Designing a minibinder against a bacterial DUF985 protein

The binder covers a patch of a bacterial DUF985 domain-containing protein where strands and loops present leucine, phenylalanine and histidine side chains. Acidic residues, accessible backbone groups and the end of the target chain form a polar border.

Target sequence: MPNEISANTIIKQLKLEPHLEGGYFCRSFTSPHTIADRPAMSAIYYLLTKEQPLGTLHRNRSDILHFWQHGSPVNYTLVSPTGIIENIVMGPDLMAGQQLQMLVPGGYWKASELLNGDHGLISEAVCPGFDFSDHELADVTQIQRDYPQHWDALSRLIST

Starting binder, 67 residues: MARRRAKRLLYRLFREFAKLQRGKPKPTYDEFQRAVLEAGPDDPGLFEAAADLMEQYRGFFRFYLPR

The two are predicted to dock like this:
């Protein structure tokens, strides 16, 4: 049986804070290099726990490369700008088709879920570096209007 | 209902205050708090919910709006 570090220990050691979309996070890196007056890259730790198991539906204009780090697998729901829905599991079980790295291109809607286990720990690298004006939290009216065909799947993922 | 509306208000205001612009200084946390108070809706329940949310997510706002 593998020894497991607890979610509370991870939060304390990495100094994670609650995120508005759900889960816990902290900024781990902002590049001193710039592209068009933006940091070239930034990175965060992102943690889902039993108490905060849902990273609610949102999108970013930047590309975000995700790295599974530790814990249990994390389920992602992605929606392309044209309305194609995808379900991806990030985790260590390569034989089961889980992914250790996953790109979410700019403009994709994304939600994340911890379905089982104590926690799921992800790192995210954002290019160009994170600026909150690029971030958009899903709104009920917008999702009903733009993706009515997926409403049953998406409605439970919208921030409340 | 008030809590959801308050979260949307805070998110909209925070997005504007946290964005980077060429040649402009980032707003401070105090400026954000003042903006929330000044935008204060006529609905007392909405205002109270916003204050609760600001305290709950103080650490989140600190990353982007230095004091």
């Amino acid at each position: 049986m593998p020894n497991e570090i607890s979610a509370n220990t991870i939060i304390k050691q990495l100094k994670l804070e609650p995120h508005l979309e759900g889960g816990y996070f902290c900024r781990s890196f902002t590049s001193p290099h710039t592209i068009a007056d933006r940091p070239a890259m930034s990175a965060i730790y992102y943690l889902l726990t039993k108490e905060q198991p849902l990273g609610t539906l949102h999108r970013n204009r930047s590309d975000i490369l995700h790295f599974w780090q530790h814990g249990s697998p994390v389920n992602y729901t992605l929606v392309s700008p044209t309305g194609i829905i995808e379900n991806i599991v990030m985790g260590p079980d390569l034989m089961a088709g889980q992914q250790l790295q996953m790109l979410v291109p700019g403009g994709y809607w994304k939600a994340s879920e911890l379905l089982n286990g104590d926690h799921g720990l992800i790192s995210e690298a954002v290019c160009p570096g994170f600026d909150f004006s690029d971030h958009e939290l899903a709104d009920v009216t917008q999702i009903q209007r733009d993706y009515p065909q997926h409403w049953d799947a998406l409605s439970r993922l919208i921030s409340t | 209902m008030a809590r959801r509306r308050a979260k949307r208000l805070l998110y909209r205001l925070f997005r504007e205050f946290a964005k980077l612009q060429r040649g402009k200084p980032k707003p401070t946390y105090d400026e954000f708090q003042r903006a929330v108070l000044e935008a204060g809706p006529d609905d007392p329940g909405l205002f109270e919910a916003a204050a609760d949310l600001m305290e709950q997510y103080r650490g989140f706002f600190r990353f982007y709006l230095p004091r």

At the start, binder helix 1 lies against target L20, F132, the stretch from H135 to D139, and the terminal S159 and T160. Helix 4 and the loop before it cover target P18 to L20, F25, F130 and F132. All structures and outcomes here are computed, not measured. Each trial makes one or more replacements in the current lead, the best binder so far, and is compared with it.

Trial 1. K19Y+F60R alters a helix 1 lysine that grazes target S133 and a helix 4 phenylalanine nestled among target H19, L20, F25 and F132. Predicted affinity is far lower, and the pair is dropped. The variant cannot be placed reliably on the target. Putting a charge into a largely nonpolar site is a plausible cause, though the two replacements are not separated.

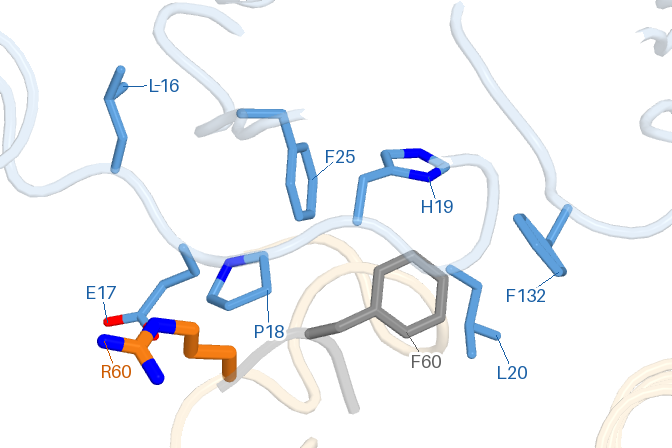
F60R, laid onto the earlier design's pose, with the old side chain gray, the new one orange and target residues including H19, L20, F25 and F132 blue. Only one of the repeated predictions is pictured each time, with dashes for its possible hydrogen bonds; only those that persist from model to model count as bonds in the text.

Trial 2. R67Q removes the side-chain charge from the binder's last residue, which has no lasting contact with the target. Predicted affinity is essentially unchanged, so arginine stays. The glutamine finds no partner either, as expected for a position outside the interface.

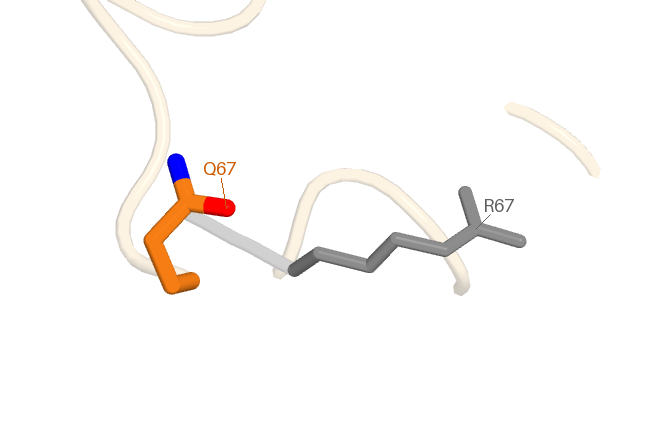
R67Q, with no target residue near enough to show.

Trial 3. L20V shortens the binder's own L20, a helix 1 residue that brushes target D131. The replacement is computed to be neutral and is not kept. Valine loses that marginal contact, which apparently contributes little.

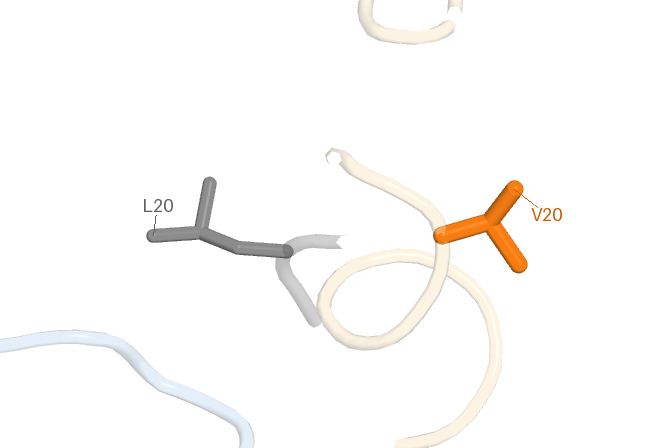
L20V, with the old binder laid onto the new pose and no target residue in range.

Trial 4. F14N+L20F changes two helix 1 residues: F14 rests on target F132, while binder L20 only skims target D131. The pair is computed to be strongly unfavorable, and the starting design remains the current lead. No dependable binding arrangement emerges. A small, polar asparagine would cover F132 poorly and tends to weaken helices, but the added bulk at position 20 may also matter.

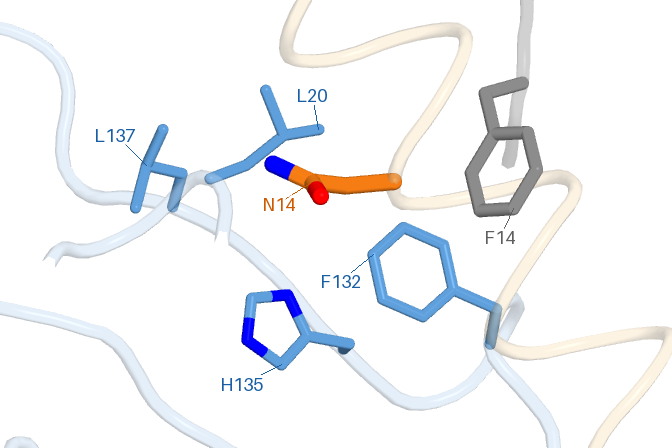
F14N, laid onto the earlier design's pose, with target L20, F132, H135 and L137.

Trial 5. K19R keeps the positive charge where helix 1 just reaches target S133. Predicted affinity holds level, and lysine is retained. Arginine settles more fully against S133, but extra contact with a small polar residue at the rim seems to offer little.

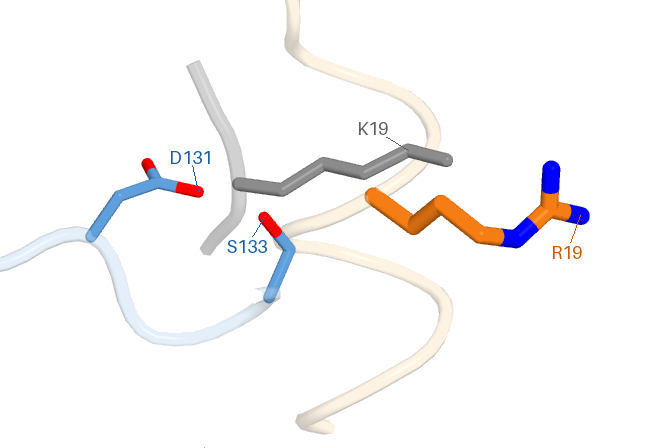
K19R beside target D131 and S133.

Trial 6. F14M exchanges the helix 1 ring lying on target F132 for a flexible, nonpolar chain. Predicted affinity is higher, and this becomes the current lead. Methionine still covers F132, while the contacts around it shift. Binder Y11 now touches and hydrogen-bonds to target E21, giving up its hydrogen bonding to H135, and binder K7 trades a backbone hydrogen bond at target L20 for one at T160. Methionine may preserve the hydrophobic contact while letting the helix seat more comfortably.

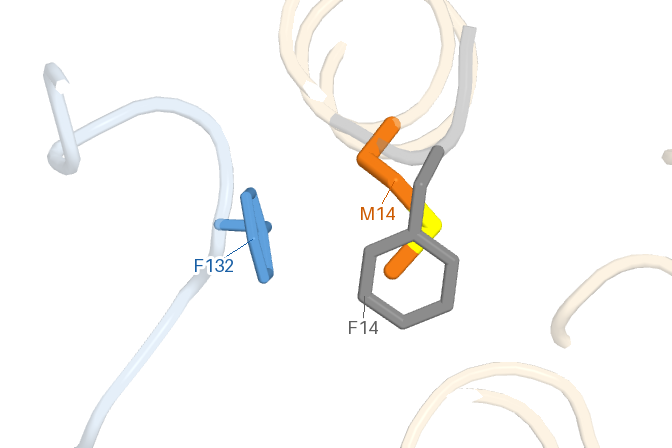
F14M beside target F132.

Trial 7. F63T puts a small, partly polar residue in helix 4, where phenylalanine leans on target F25 and R27. The replacement is computed to be favorable and joins M14 in the current lead. Threonine touches the same residues, so the contacts do not explain the gain. Possibly a smaller, more polar group better suits an edge shared with a charged arginine.

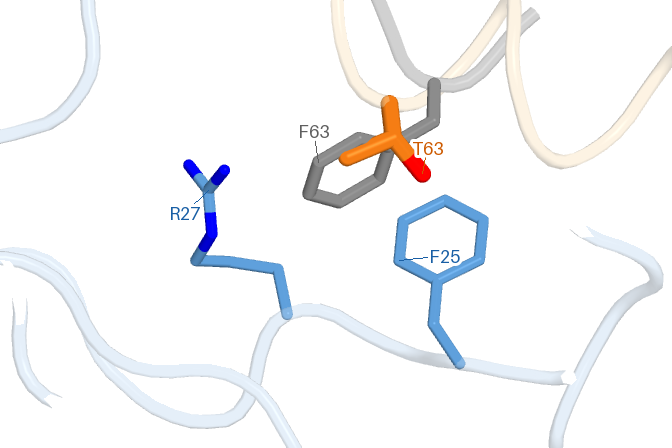
F63T with target F25 and R27.

Trial 8. Y57F removes the hydroxyl from a binder loop residue lying across target P18, H19 and L20. There is no appreciable change in predicted affinity, and tyrosine stays. Phenylalanine covers the same stretch, suggesting that the ring provides the useful contact.

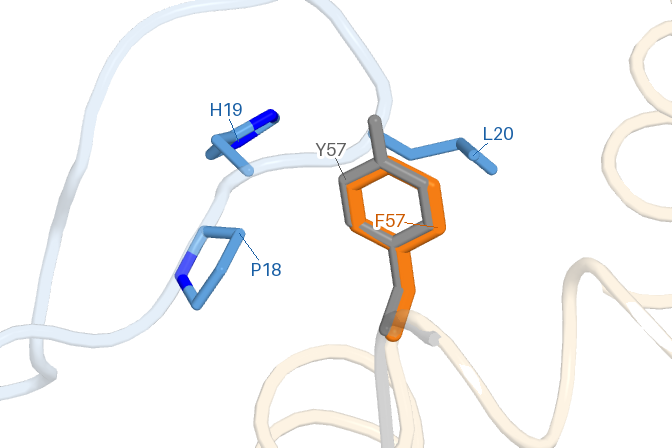
Y57F against target P18, H19 and L20.

Trial 9. K7H replaces a helix 1 lysine that lies against target L20 and, in this comparison, hydrogen-bonds to target S159 and the backbones of L20 and T160. Predicted affinity is lower, so lysine is kept. Histidine preserves the L20 interactions but loses those with S159 and T160, and a salt bridge between binder K26 and target D131 also disappears. The shorter, mostly uncharged side chain probably cannot link L20 to the target's tail.

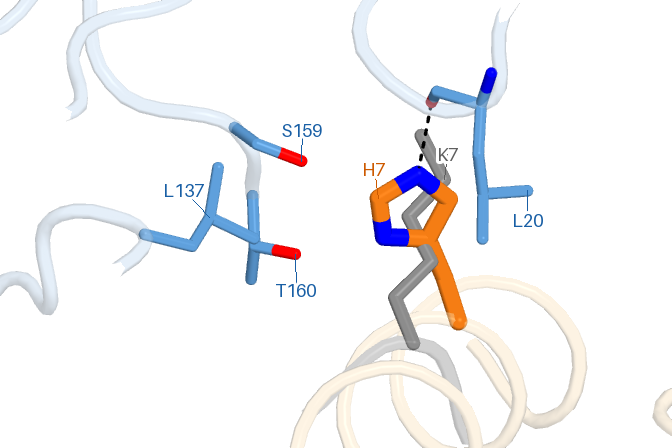
K7H among target L20, L137, S159 and T160.

Trial 10. R4V shortens an arginine near the start of helix 1 that contacts target V140 and T160. This is computed to be neutral, leaving the current lead as it is. Valine reaches only T160, so neither the arginine's charge nor its contact with V140 appears to bring much net benefit.

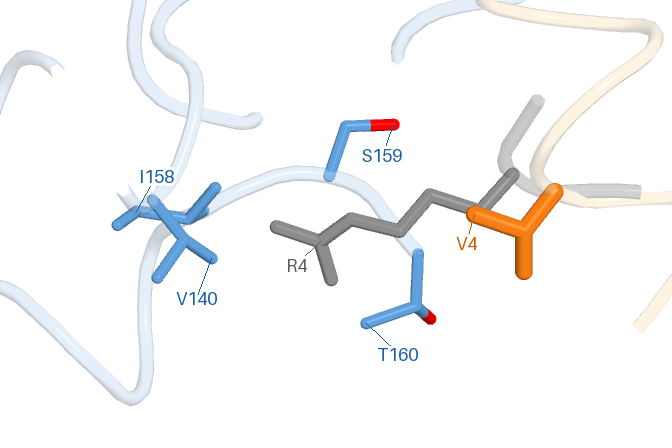
R4V near target V140, I158, S159 and T160.

Trial 11. M1S+R4Y changes the binder's first residue, which has no steady partner, and the same arginine beside target V140 and T160. Predicted affinity is higher, and both replacements are carried forward. S1 remains free of the target, while Y4 rests on V140 and hydrogen-bonds to its backbone and to target D139. Elsewhere, binder T63 loses touch with target R27. A ring tipped with a hydroxyl suits this mixed surface and offers a likely explanation, although a contribution from M1S cannot be excluded.

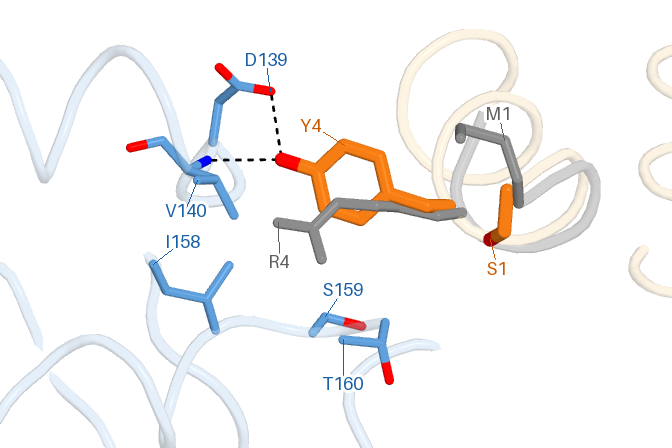
M1S+R4Y, with target D139, V140, I158, S159 and T160.

Trial 12. F60W enlarges the helix 4 ring surrounded by target H19, L20, F25 and F132. Predicted affinity stays about the same, and phenylalanine remains. Tryptophan keeps these neighbors and adds a hydrogen bond to H19. Binder R3 also meets target T160, binder K7 meets target L137, and binder R22 forms a salt bridge with target D37. The site seems to accept a larger aromatic, but additional contacts do not guarantee a gain.

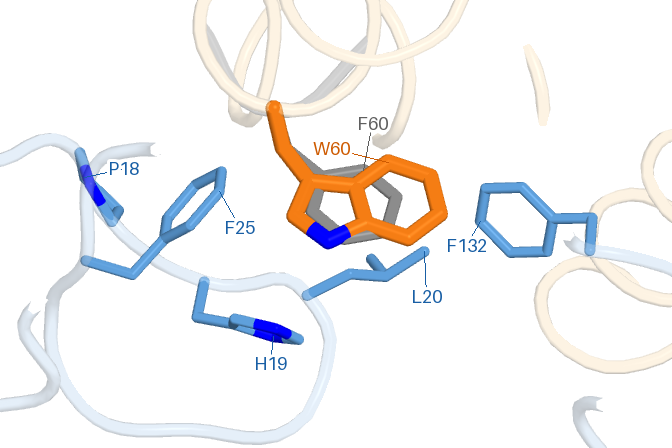
F60W among target P18, H19, L20, F25 and F132.

Trial 13. Y57F is tried again, now alongside S1 and Y4, with the tyrosine still covering target P18, H19 and L20. It is again computed to be neutral and is not adopted. The ring keeps its partners, so the hydroxyl looks dispensable in this background too.

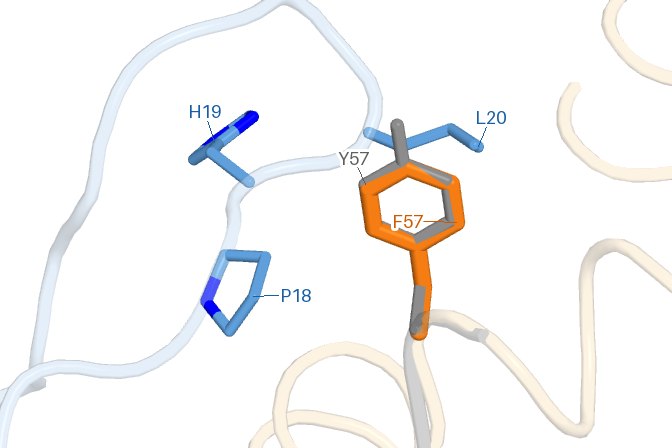
Y57F alongside target P18, H19 and L20.

Trial 14. R34A+Q56I replaces polar residues in helices 2 and 3, neither in sustained contact with the target. The combination is computed to be unfavorable and is discarded. A34 stays clear of the interface and I56 only grazes target P18, so the contacts leave the loss unexplained. An effect on the binder's own fold is possible.

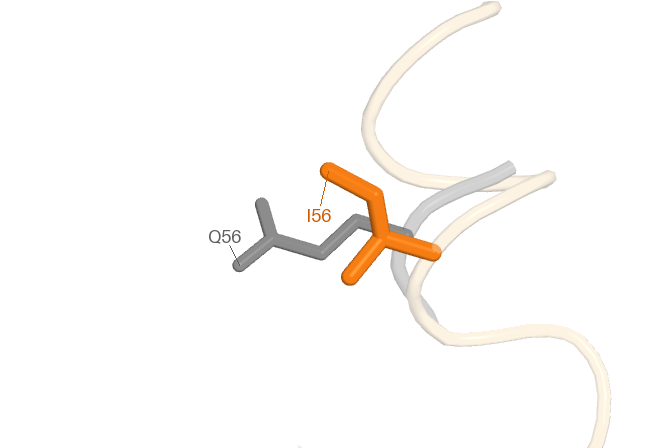
Q56I, with no target residue close enough to appear.

Trial 15. R8Q+Y57F combines the loop replacement over target P18 to L20 with a change at helix 1 R8, which touches target L137 and hydrogen-bonds to the backbones of A138 and S159. Predicted affinity is much the same, and neither is kept. Q8 retains the A138 bond and lies against target D139, F57 keeps the tyrosine's neighbors, and binder F61 gains contact with target L20. Since Y57F alone is neutral, an uncharged hydrogen-bond donor appears adequate at position 8.

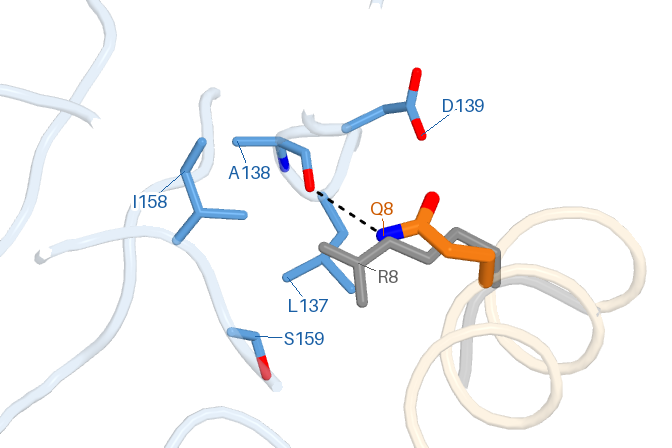
R8Q with target L137, A138, D139, I158 and S159.

Trial 16. R15M+Y64H alters a helix 1 arginine in glancing contact with target F132, S133, H135 and E136, and a helix 4 tyrosine set against target F25, F130 and F132. Predicted affinity is lower, and the current lead stands. M15 no longer reaches E136, while H64 keeps the same aromatic neighbors. Binder Y4 shifts its packing from target V140 to T160, and binder R8 moves a backbone hydrogen bond from target S159 to L137 and gains contact with D139. A smaller, more polar histidine may cover the phenylalanines less well, but either replacement could be responsible.

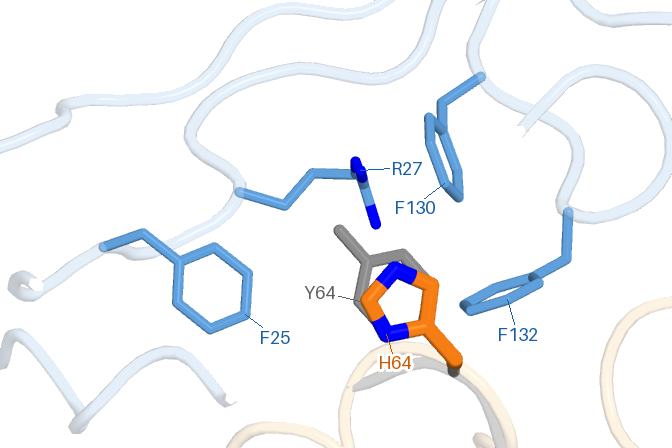
Y64H with target F25, R27, F130 and F132.

The best design is the one from trial 11, carrying M1S+R4Y+F14M+F63T. Its predicted affinity is far higher than that of the starting binder, and its interface is modelled with confidence.

Final binder: SARYRAKRLLYRLMREFAKLQRGKPKPTYDEFQRAVLEAGPDDPGLFEAAADLMEQYRGFFRTYLPR

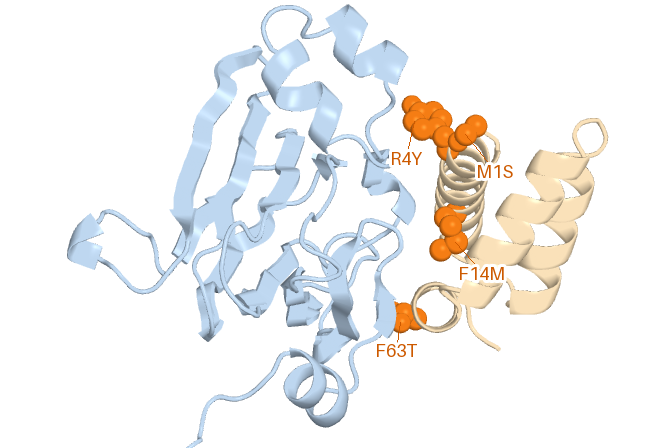
The whole final complex, with the target pale blue, the binder pale orange and the side chains that differ from the start as orange spheres.

The predictions favor a binder that covers the target's nonpolar center with hydrophobic side chains. Binder Y57, F60 and Y64 lay rings over target P18 to L20, F25, F130 and F132, with phenylalanine equally acceptable at 57 and tryptophan at 60. From helix 1, Y11, M14 and A18 also gather on target F132, and Y11 hydrogen-bonds to target E21, although positions 11 and 18 are never varied. Rings are not preferred everywhere: flexible methionine at 14 and small threonine at 63 both give higher predicted affinity than phenylalanine.

Along the polar border, the predictions favor side chains that can reach the target's backbone and tail with hydrogen bonds: lysine at binder position 7, arginine or glutamine at 8, and tyrosine at 4, tested only together with S1. Conservative replacements at binder positions 19, 20 and 67 make little difference. The predictions argue against K7H, R34A+Q56I and R15M+Y64H, and most strongly against K19Y+F60R and F14N+L20F, both of which include a charged or polar replacement for a ring that covers target F132.